Student: The target is ubiquitin-40S ribosomal protein S31 from Anaeramoeba flamelloides, with this sequence: MKIYIITERARTITLEVADSTEIMHIKLQIMINEGTPIELQKIVFNEEELEENRTLKSYNIVNESTLYLFRLERQVGEADMTDERKVFETFENL

The starting binder is a 118-residue nanobody: QVQLQESGGGLVQAGGSLRLSCAASGTTVSINSMGWYRQAPGKEREFVATILSNGNTYYADSVKGRFTISRDNAKNTVYLQMNSLKPEDTAVYYCAVTLSGRPPILYWGQGTQVTVSS

The predicted pose of the binder on its target:
């Protein structure tokens, strides 16, 4: 299925995904396309911020749904971000 | 037909404040995502702030803590309060509304110039 992301740079990008796709994979695709680090991505659908370990289906995201990308500010002195960035696990589960 | 009219731009010294207004017609600001974007000469258009229909707000890192987006549903108008302005805030500021579509379509106002002098 096809979804649209309106990015923080006023661009619309299109992703081809499955309804079983997890939000972490969406964030990875955005990083590849836009360069925005995964830990700085906030994705919103239907006015709800999406959690990385849930699927598109669990949010009722369907073909041609529109999502919003907002960029978070990196905070100095925060904990190690590796726990928030289990990207390789997402790749292994595709 | 969707129409967005920005106002409130101008010339201001660094450290100053401006309030931008975006009056909307042909759409309702309370049921759409409304936002502000800006474009400086020679740069890409960039996100500044958005307000969602539920009232949640989001800001670009570069303006967080200095700019505030708000709306007045009775006047069908969105505002951008810009405080502690810096020369790098100099740009044309655009109001935008996102309409559903395949792909979605952003409607833009004509823009209002903000110039921050040092």
């Amino acid at each position: 299925m096809k979804i649209y992301i309106i990015t923080e740079r006023a661009r619309t990008i299109t992703l081809e995904v499955a309804d079983s796709t997890e939000i972490m994979h969406i964030k990875l695709q955005i990083m590849i396309n836009e360069g925005t680090p995964i830990e700085l991505q906030k994705i919103v659908f239907n006015e709800e911020e999406l959690e990385e370990n849930r699927t598109l289906k669990s949010y009722n995201i369907v073909n041609e749904s529109t999502l919003y990308l907002f960029r978070l500010e990196r905070q100095v002195g925060e904990a190690d971000m590796t726990d928030e960035r289990k990207v390789f696990e997402t790749f292994e589960n595709l | 037909q969707v129409q967005l009219q920005e106002s409130g731009g101008g010339l201001v010294q660094a450290g100053g404040s401006l309030r931008l207004s975006c009056a909307a017609s042909g759409t309702t600001v309370s049921i759409n995502s409304m936002g502000w974007y800006r474009q400086a000469p020679g740069k890409e258009r960039e996100f500044v702030a958005t307000i969602l229909s539920n009232g949640n707000t989001y800001y670009a890192d570069s303006v967080k803590g200095r700019f505030t987006i708000s709306r007045d549903n009775a006047k069908n108008t969105v505002y951008l309060q810009m405080n502690s302005l810096k020369p790098e805030d100099t740009a044309v500021y655009y109001c935008a509304v996102t309409l559903s579509g395949r792909p979605p379509i952003l409607y833009w106002g004509q823009g209002t110039q903000v110039t921050v002098s040092s």

Where does it sit?

Tutor: On a face of the target's strands that includes Tyr4, Ile6, Val44, Tyr68 and Phe70, bordered by loops rich in glutamate. Numbering is sequential along each chain and follows no antibody scheme. All structures and binding effects here are computed, with no experimental measurement behind them.

Student: With that nanobody as the baseline, does P103R make a better, worse or equivalent binder?

Tutor: A worse one, by prediction. Pro103 in the binder's CDR3 rests against target Tyr4, and with arginine the model cannot place the binder reliably. Proline restrains the backbone and offers a compact surface to an aromatic ring, so a long, flexible side chain may give up both advantages.

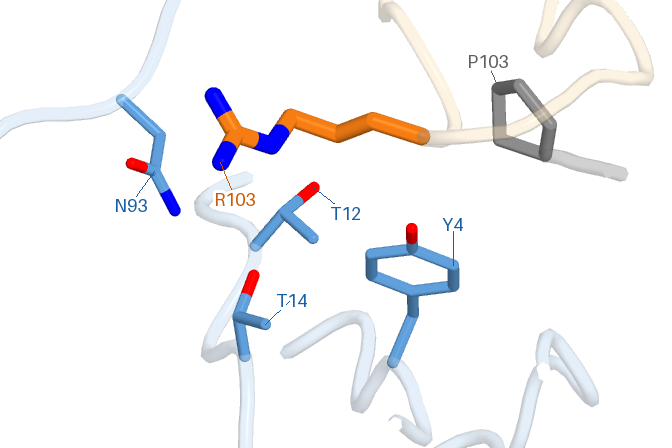
P103R, with the old side chain gray, the new one orange, and target Tyr4, Thr12, Thr14 and Asn93 blue. Dashes in these pictures mark polar contacts in a single prediction; the text follows the consensus of the predictions, so the two can differ.

Student: Is the G101S design going to bind the target worse?

Tutor: No, it is predicted to bind about equally. Gly101 in CDR3 only grazes target Glu64, and serine finds no lasting partner. A close approach of like charges, binder Asp61 and target Glu73, also disappears without evident benefit. The baseline keeps glycine.

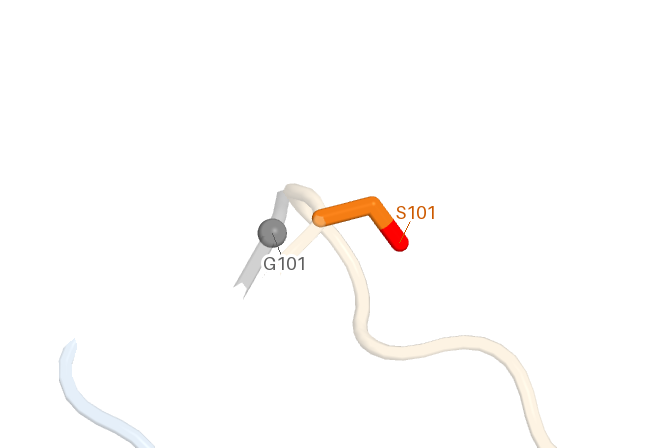
G101S, with no target residue near enough to be drawn.

Student: I'm thinking about R102F. Is it worth it?

Tutor: Probably not; binding is predicted to fall. Arg102 in CDR3 lies against target Glu64, while the phenylalanine design has no dependable binding arrangement. A positive side chain plausibly suits that acidic edge better than a nonpolar ring does.

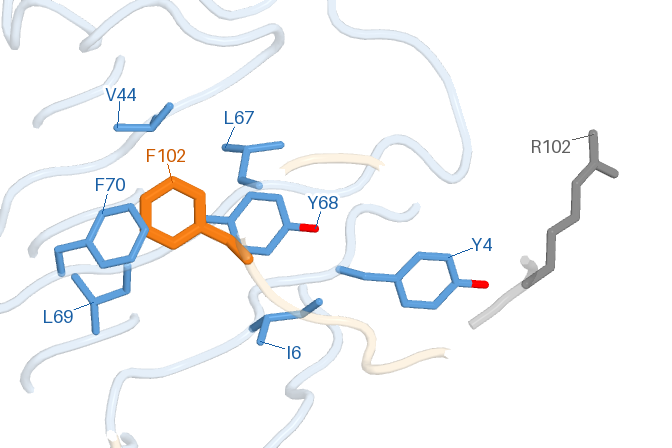
R102F laid onto the baseline's pose, with target residues including Tyr4, Ile6, Val44, Tyr68 and Phe70.

Student: Is N54K worth pursuing for binding?

Tutor: Yes, it is predicted to bind far better, and it becomes the baseline. Asn54 in CDR2 simply leans on target Glu47. Lysine keeps that contact and adds a hydrogen bond to target Asn46 and a backbone hydrogen bond to Glu47. Nearby, binder Asn56 gains hydrogen bonds to the same glutamate, and binder Leu52 reaches target Tyr68.

In exchange, binder Ser53 loses its hydrogen bond to target Glu47, and binder Tyr58 and Thr98 part from target Lys42 and Tyr68, respectively. Lysine's charge suits this acidic loop, and the gain may come from CDR2 settling against it differently.

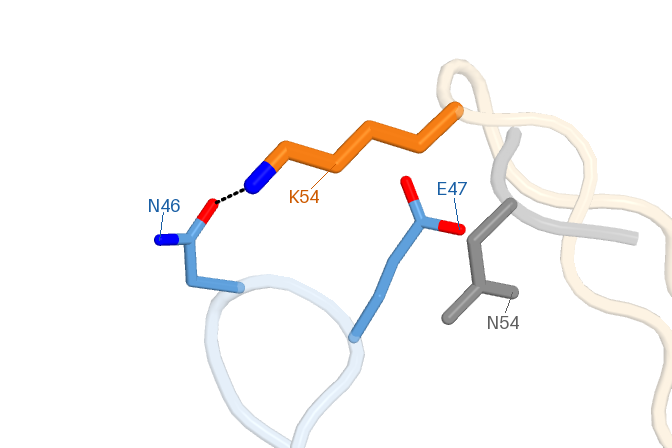
N54K beside target Asn46 and Glu47.

Student: Does T50L raise, lower or preserve binding?

Tutor: It preserves it, in the predictions. Thr50 in CDR2 touches target Phe70, and leucine reaches Tyr68 as well. Meanwhile, binder Leu106 loses contact with target Ala10, so gain and loss may cancel. Threonine stays.

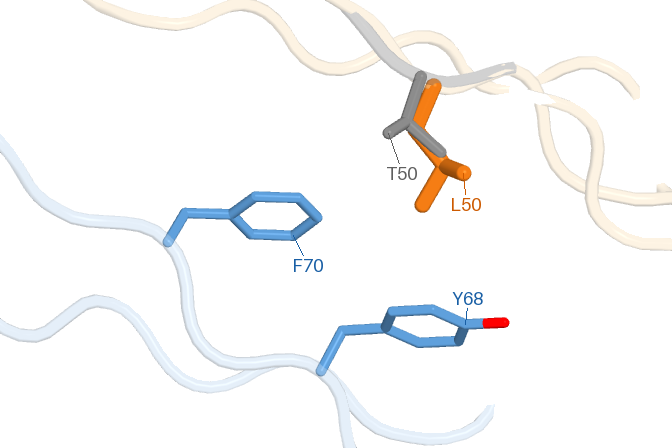
T50L with target Tyr68 and Phe70.

Student: How does predicted affinity respond to Y58W?

Tutor: Predicted affinity falls. Tyr58 in CDR2 sits against target Val44 and Phe70. Tryptophan retains both and adds target Lys42, so the contacts don't explain the decline. Touching more of the target need not mean fitting it better.

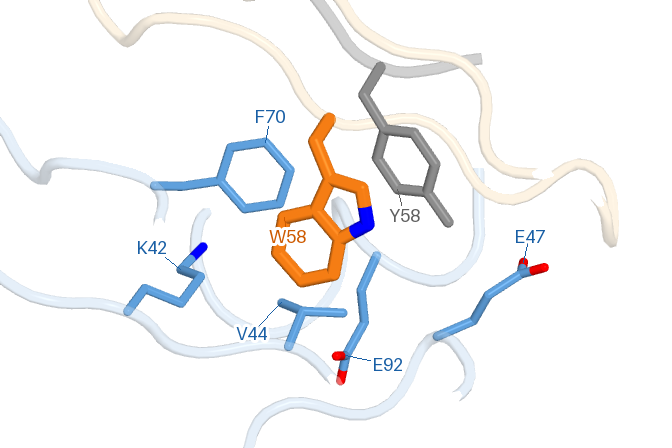
Y58W among target Lys42, Val44, Glu47, Phe70 and Glu92.

Student: How would you rate L52T: better, worse or equivalent?

Tutor: Far worse, as modelled. Leu52 in CDR2 spans target Glu47 and Tyr68, and with threonine no trustworthy complex emerges. The shorter, more polar side chain probably cannot supply the nonpolar surface needed against the tyrosine ring.

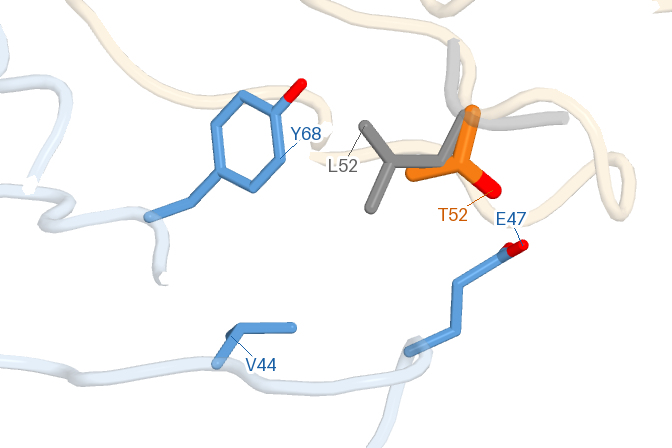
L52T laid onto the baseline's pose, with target Val44, Glu47 and Tyr68.

Student: Will the S53G design bind worse?

Tutor: No, about equal binding is expected. Serine and glycine at this CDR2 position both only brush target Glu47, so the hydroxyl seems to contribute little in this baseline. The backbone hydrogen bond between binder Phe47 and target Glu8 drops out, with no clear cost. Serine is retained.

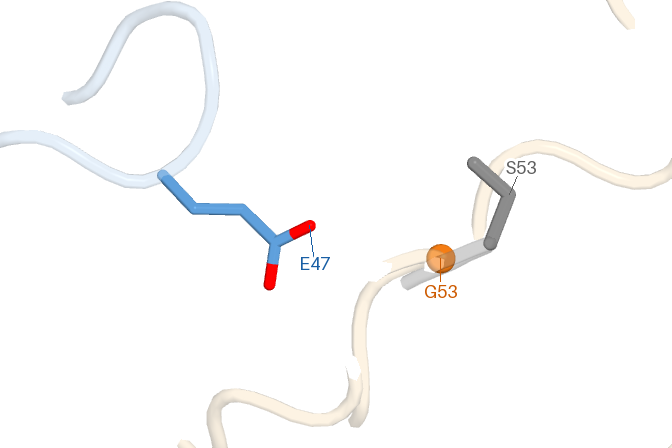
S53G next to target Glu47.

Student: What about S33W? Is that worth making?

Tutor: Probably not; predicted binding drops sharply. In the baseline, Ser33 in CDR1 touches target Tyr68 and hydrogen-bonds to it. With tryptophan, the binder's placement becomes uncertain. Its broad, rigid rings may not fit the space beside that tyrosine.

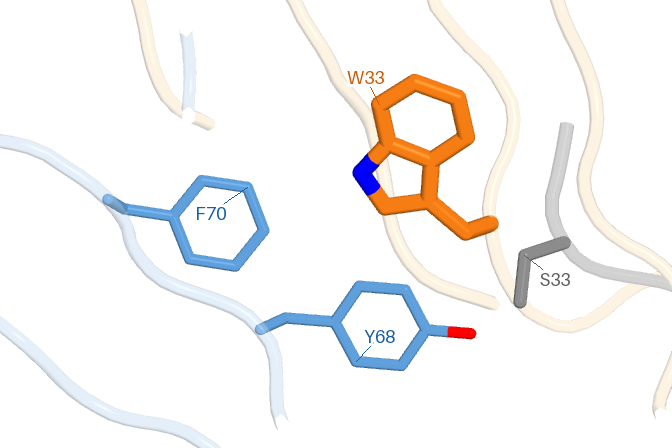
S33W near target Tyr68 and Phe70.

Student: Does P103V deserve pursuing?

Tutor: No, it is predicted to bind worse. Valine meets target Tyr4 just as binder Pro103 does, so no lost contact accounts for it. Since arginine also fares worse here, proline's hold on the loop's shape may be what matters.

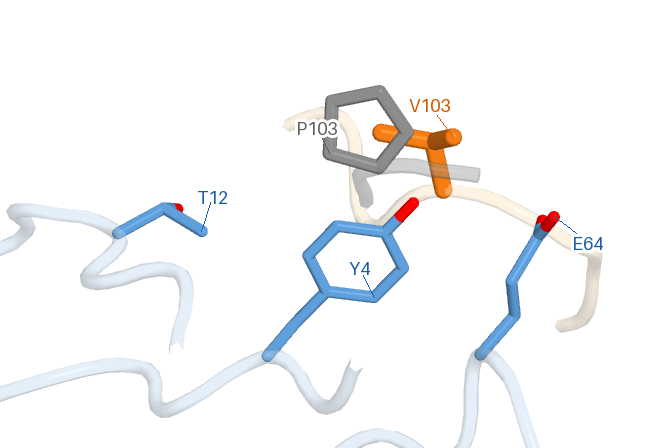
P103V with target Tyr4, Thr12 and Glu64.

Student: Tell me whether P104D raises, lowers or preserves binding.

Tutor: It lowers predicted binding greatly. Pro104 in CDR3 nestles among target Tyr4, Ile6, Thr12 and Thr66, whereas the aspartate design finds no convincing position on the target. Burying a carboxylate on this uncharged patch would cost it water without supplying a countercharge, and losing proline may also loosen the loop.

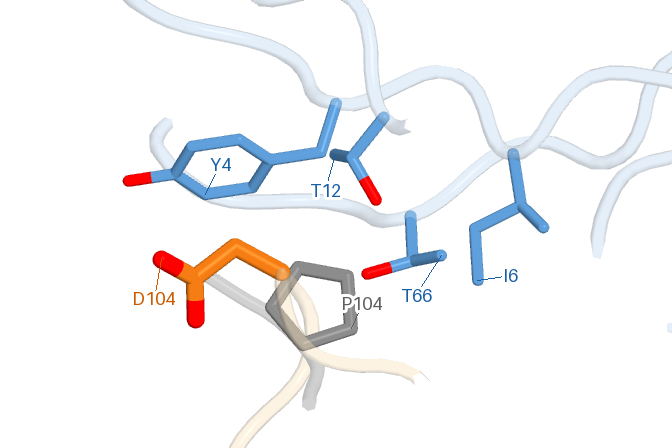
P104D among target Tyr4, Ile6, Thr12 and Thr66.

Student: Describe what N56L does to predicted affinity.

Tutor: Predicted affinity declines. Asn56 in CDR2 holds target Glu47 through both backbone and side-chain hydrogen bonds. Leucine keeps the packing and the backbone bond, but its side chain cannot hydrogen-bond. That loss likely outweighs the contact binder Tyr58 regains with target Lys42. The baseline still carries only N54K.

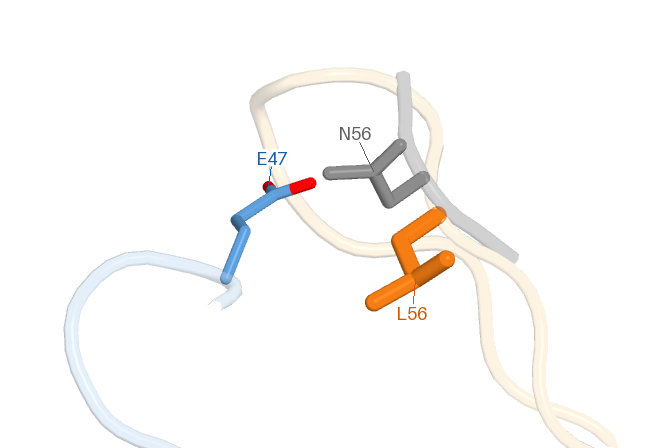
N56L beside target Glu47.

Student: Does L52F give a better, worse or equivalent binder?

Tutor: A better one, by prediction, and it is the new baseline. Binder Leu52 touches target Glu47 and Tyr68; phenylalanine keeps both and extends to Val44 and Phe70. Its ring appears to cover this hydrophobic, aromatic patch more fully. Binder Ser53 also gains hydrogen bonds to target Glu47, and binder Tyr58 meets target Lys42, though binder Thr98 leaves target Ile6.

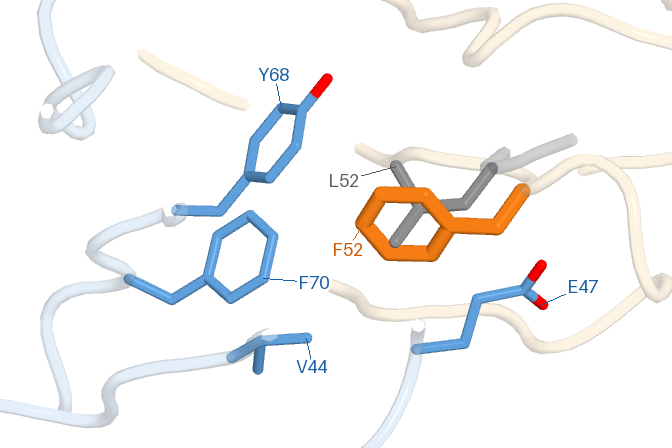
L52F with target Val44, Glu47, Tyr68 and Phe70.

Student: Is S100E going to weaken binding?

Tutor: No, computed binding improves, and the change joins the baseline. Ser100 in CDR3 has no consistent partner. Glutamate reaches target Thr66 and Tyr68 and hydrogen-bonds to the tyrosine, while binder Ser33 loses its own bond to that residue. The extra length probably puts an idle position to work, even with a negative charge on a target edged with acids.

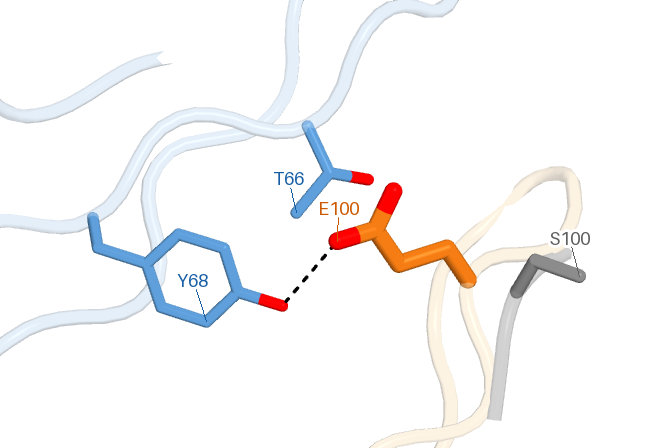
S100E beside target Thr66 and Tyr68.

Student: I'm considering F52L on this baseline. Is it worthwhile?

Tutor: Probably not; weaker binding is expected. Going back to leucine keeps target Glu47 and Tyr68 but gives up Val44 and Phe70, and binder Tyr58 loses a hydrogen bond to the backbone of target Glu47. Binder Ser33 gains contact with target Tyr68, and binder Lys64 moves away from the like-charged target Lys42, apparently without compensating. Phenylalanine is thus favored with or without S100E, and it stays.

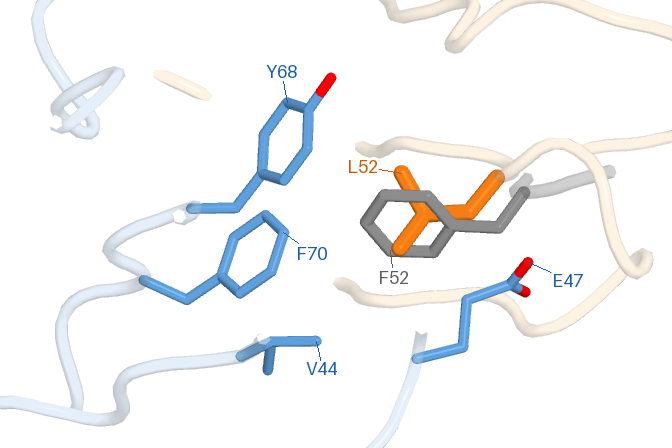
F52L with target Val44, Glu47, Tyr68 and Phe70.

Student: Is the S33R design worth pursuing?

Tutor: Yes, it is predicted to bind better and becomes the baseline. By now binder Ser33 only skims target Tyr68, while arginine lies against it. No salt bridge appears, so packing is the likelier explanation. A flexible chain may adapt where tryptophan's rings cannot, although those two changes are made on different baselines.

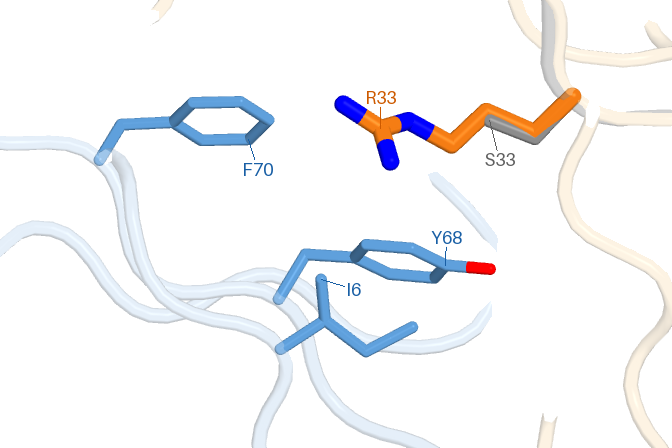
S33R near target Ile6, Tyr68 and Phe70.

Student: Which design is best overall?

Tutor: S33R/L52F/N54K/S100E, which has a confidently modelled interface and is predicted to bind far better than the start. Its sequence is: QVQLQESGGGLVQAGGSLRLSCAASGTTVSINRMGWYRQAPGKEREFVATIFSKGNTYYADSVKGRFTISRDNAKNTVYLQMNSLKPEDTAVYYCAVTLEGRPPILYWGQGTQVTVSS

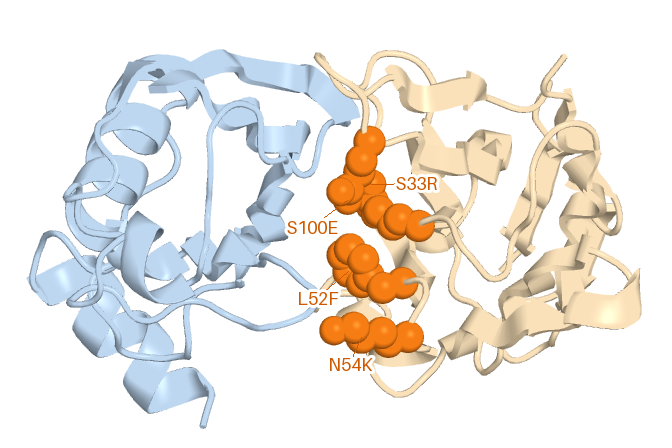
The whole final complex, with the target pale blue, the binder pale orange and the side chains that differ from the start as orange spheres.

Student: So what does this target want from a binder?

Tutor: The predictions favor covering its Val44, Tyr68 and Phe70. On the binder, that means phenylalanine at 52, tyrosine kept at 58, and the long, flexible Arg33 and Glu100 reaching target Tyr68. At the target's Asn46 and Glu47, they favor hydrogen-bonding partners, supplied by binder Lys54 and Asn56. In CDR3, they favor keeping Pro103 and Pro104 against the patch around target Tyr4, and binder Arg102 beside target Glu64.

The changes at binder positions 50, 53 and 101 make little predicted difference. The ones to avoid are tryptophan at 33 or 58, a small polar side chain at 52, a nonpolar replacement at 56 or 102, and the loss of either proline, above all for an acid at 104.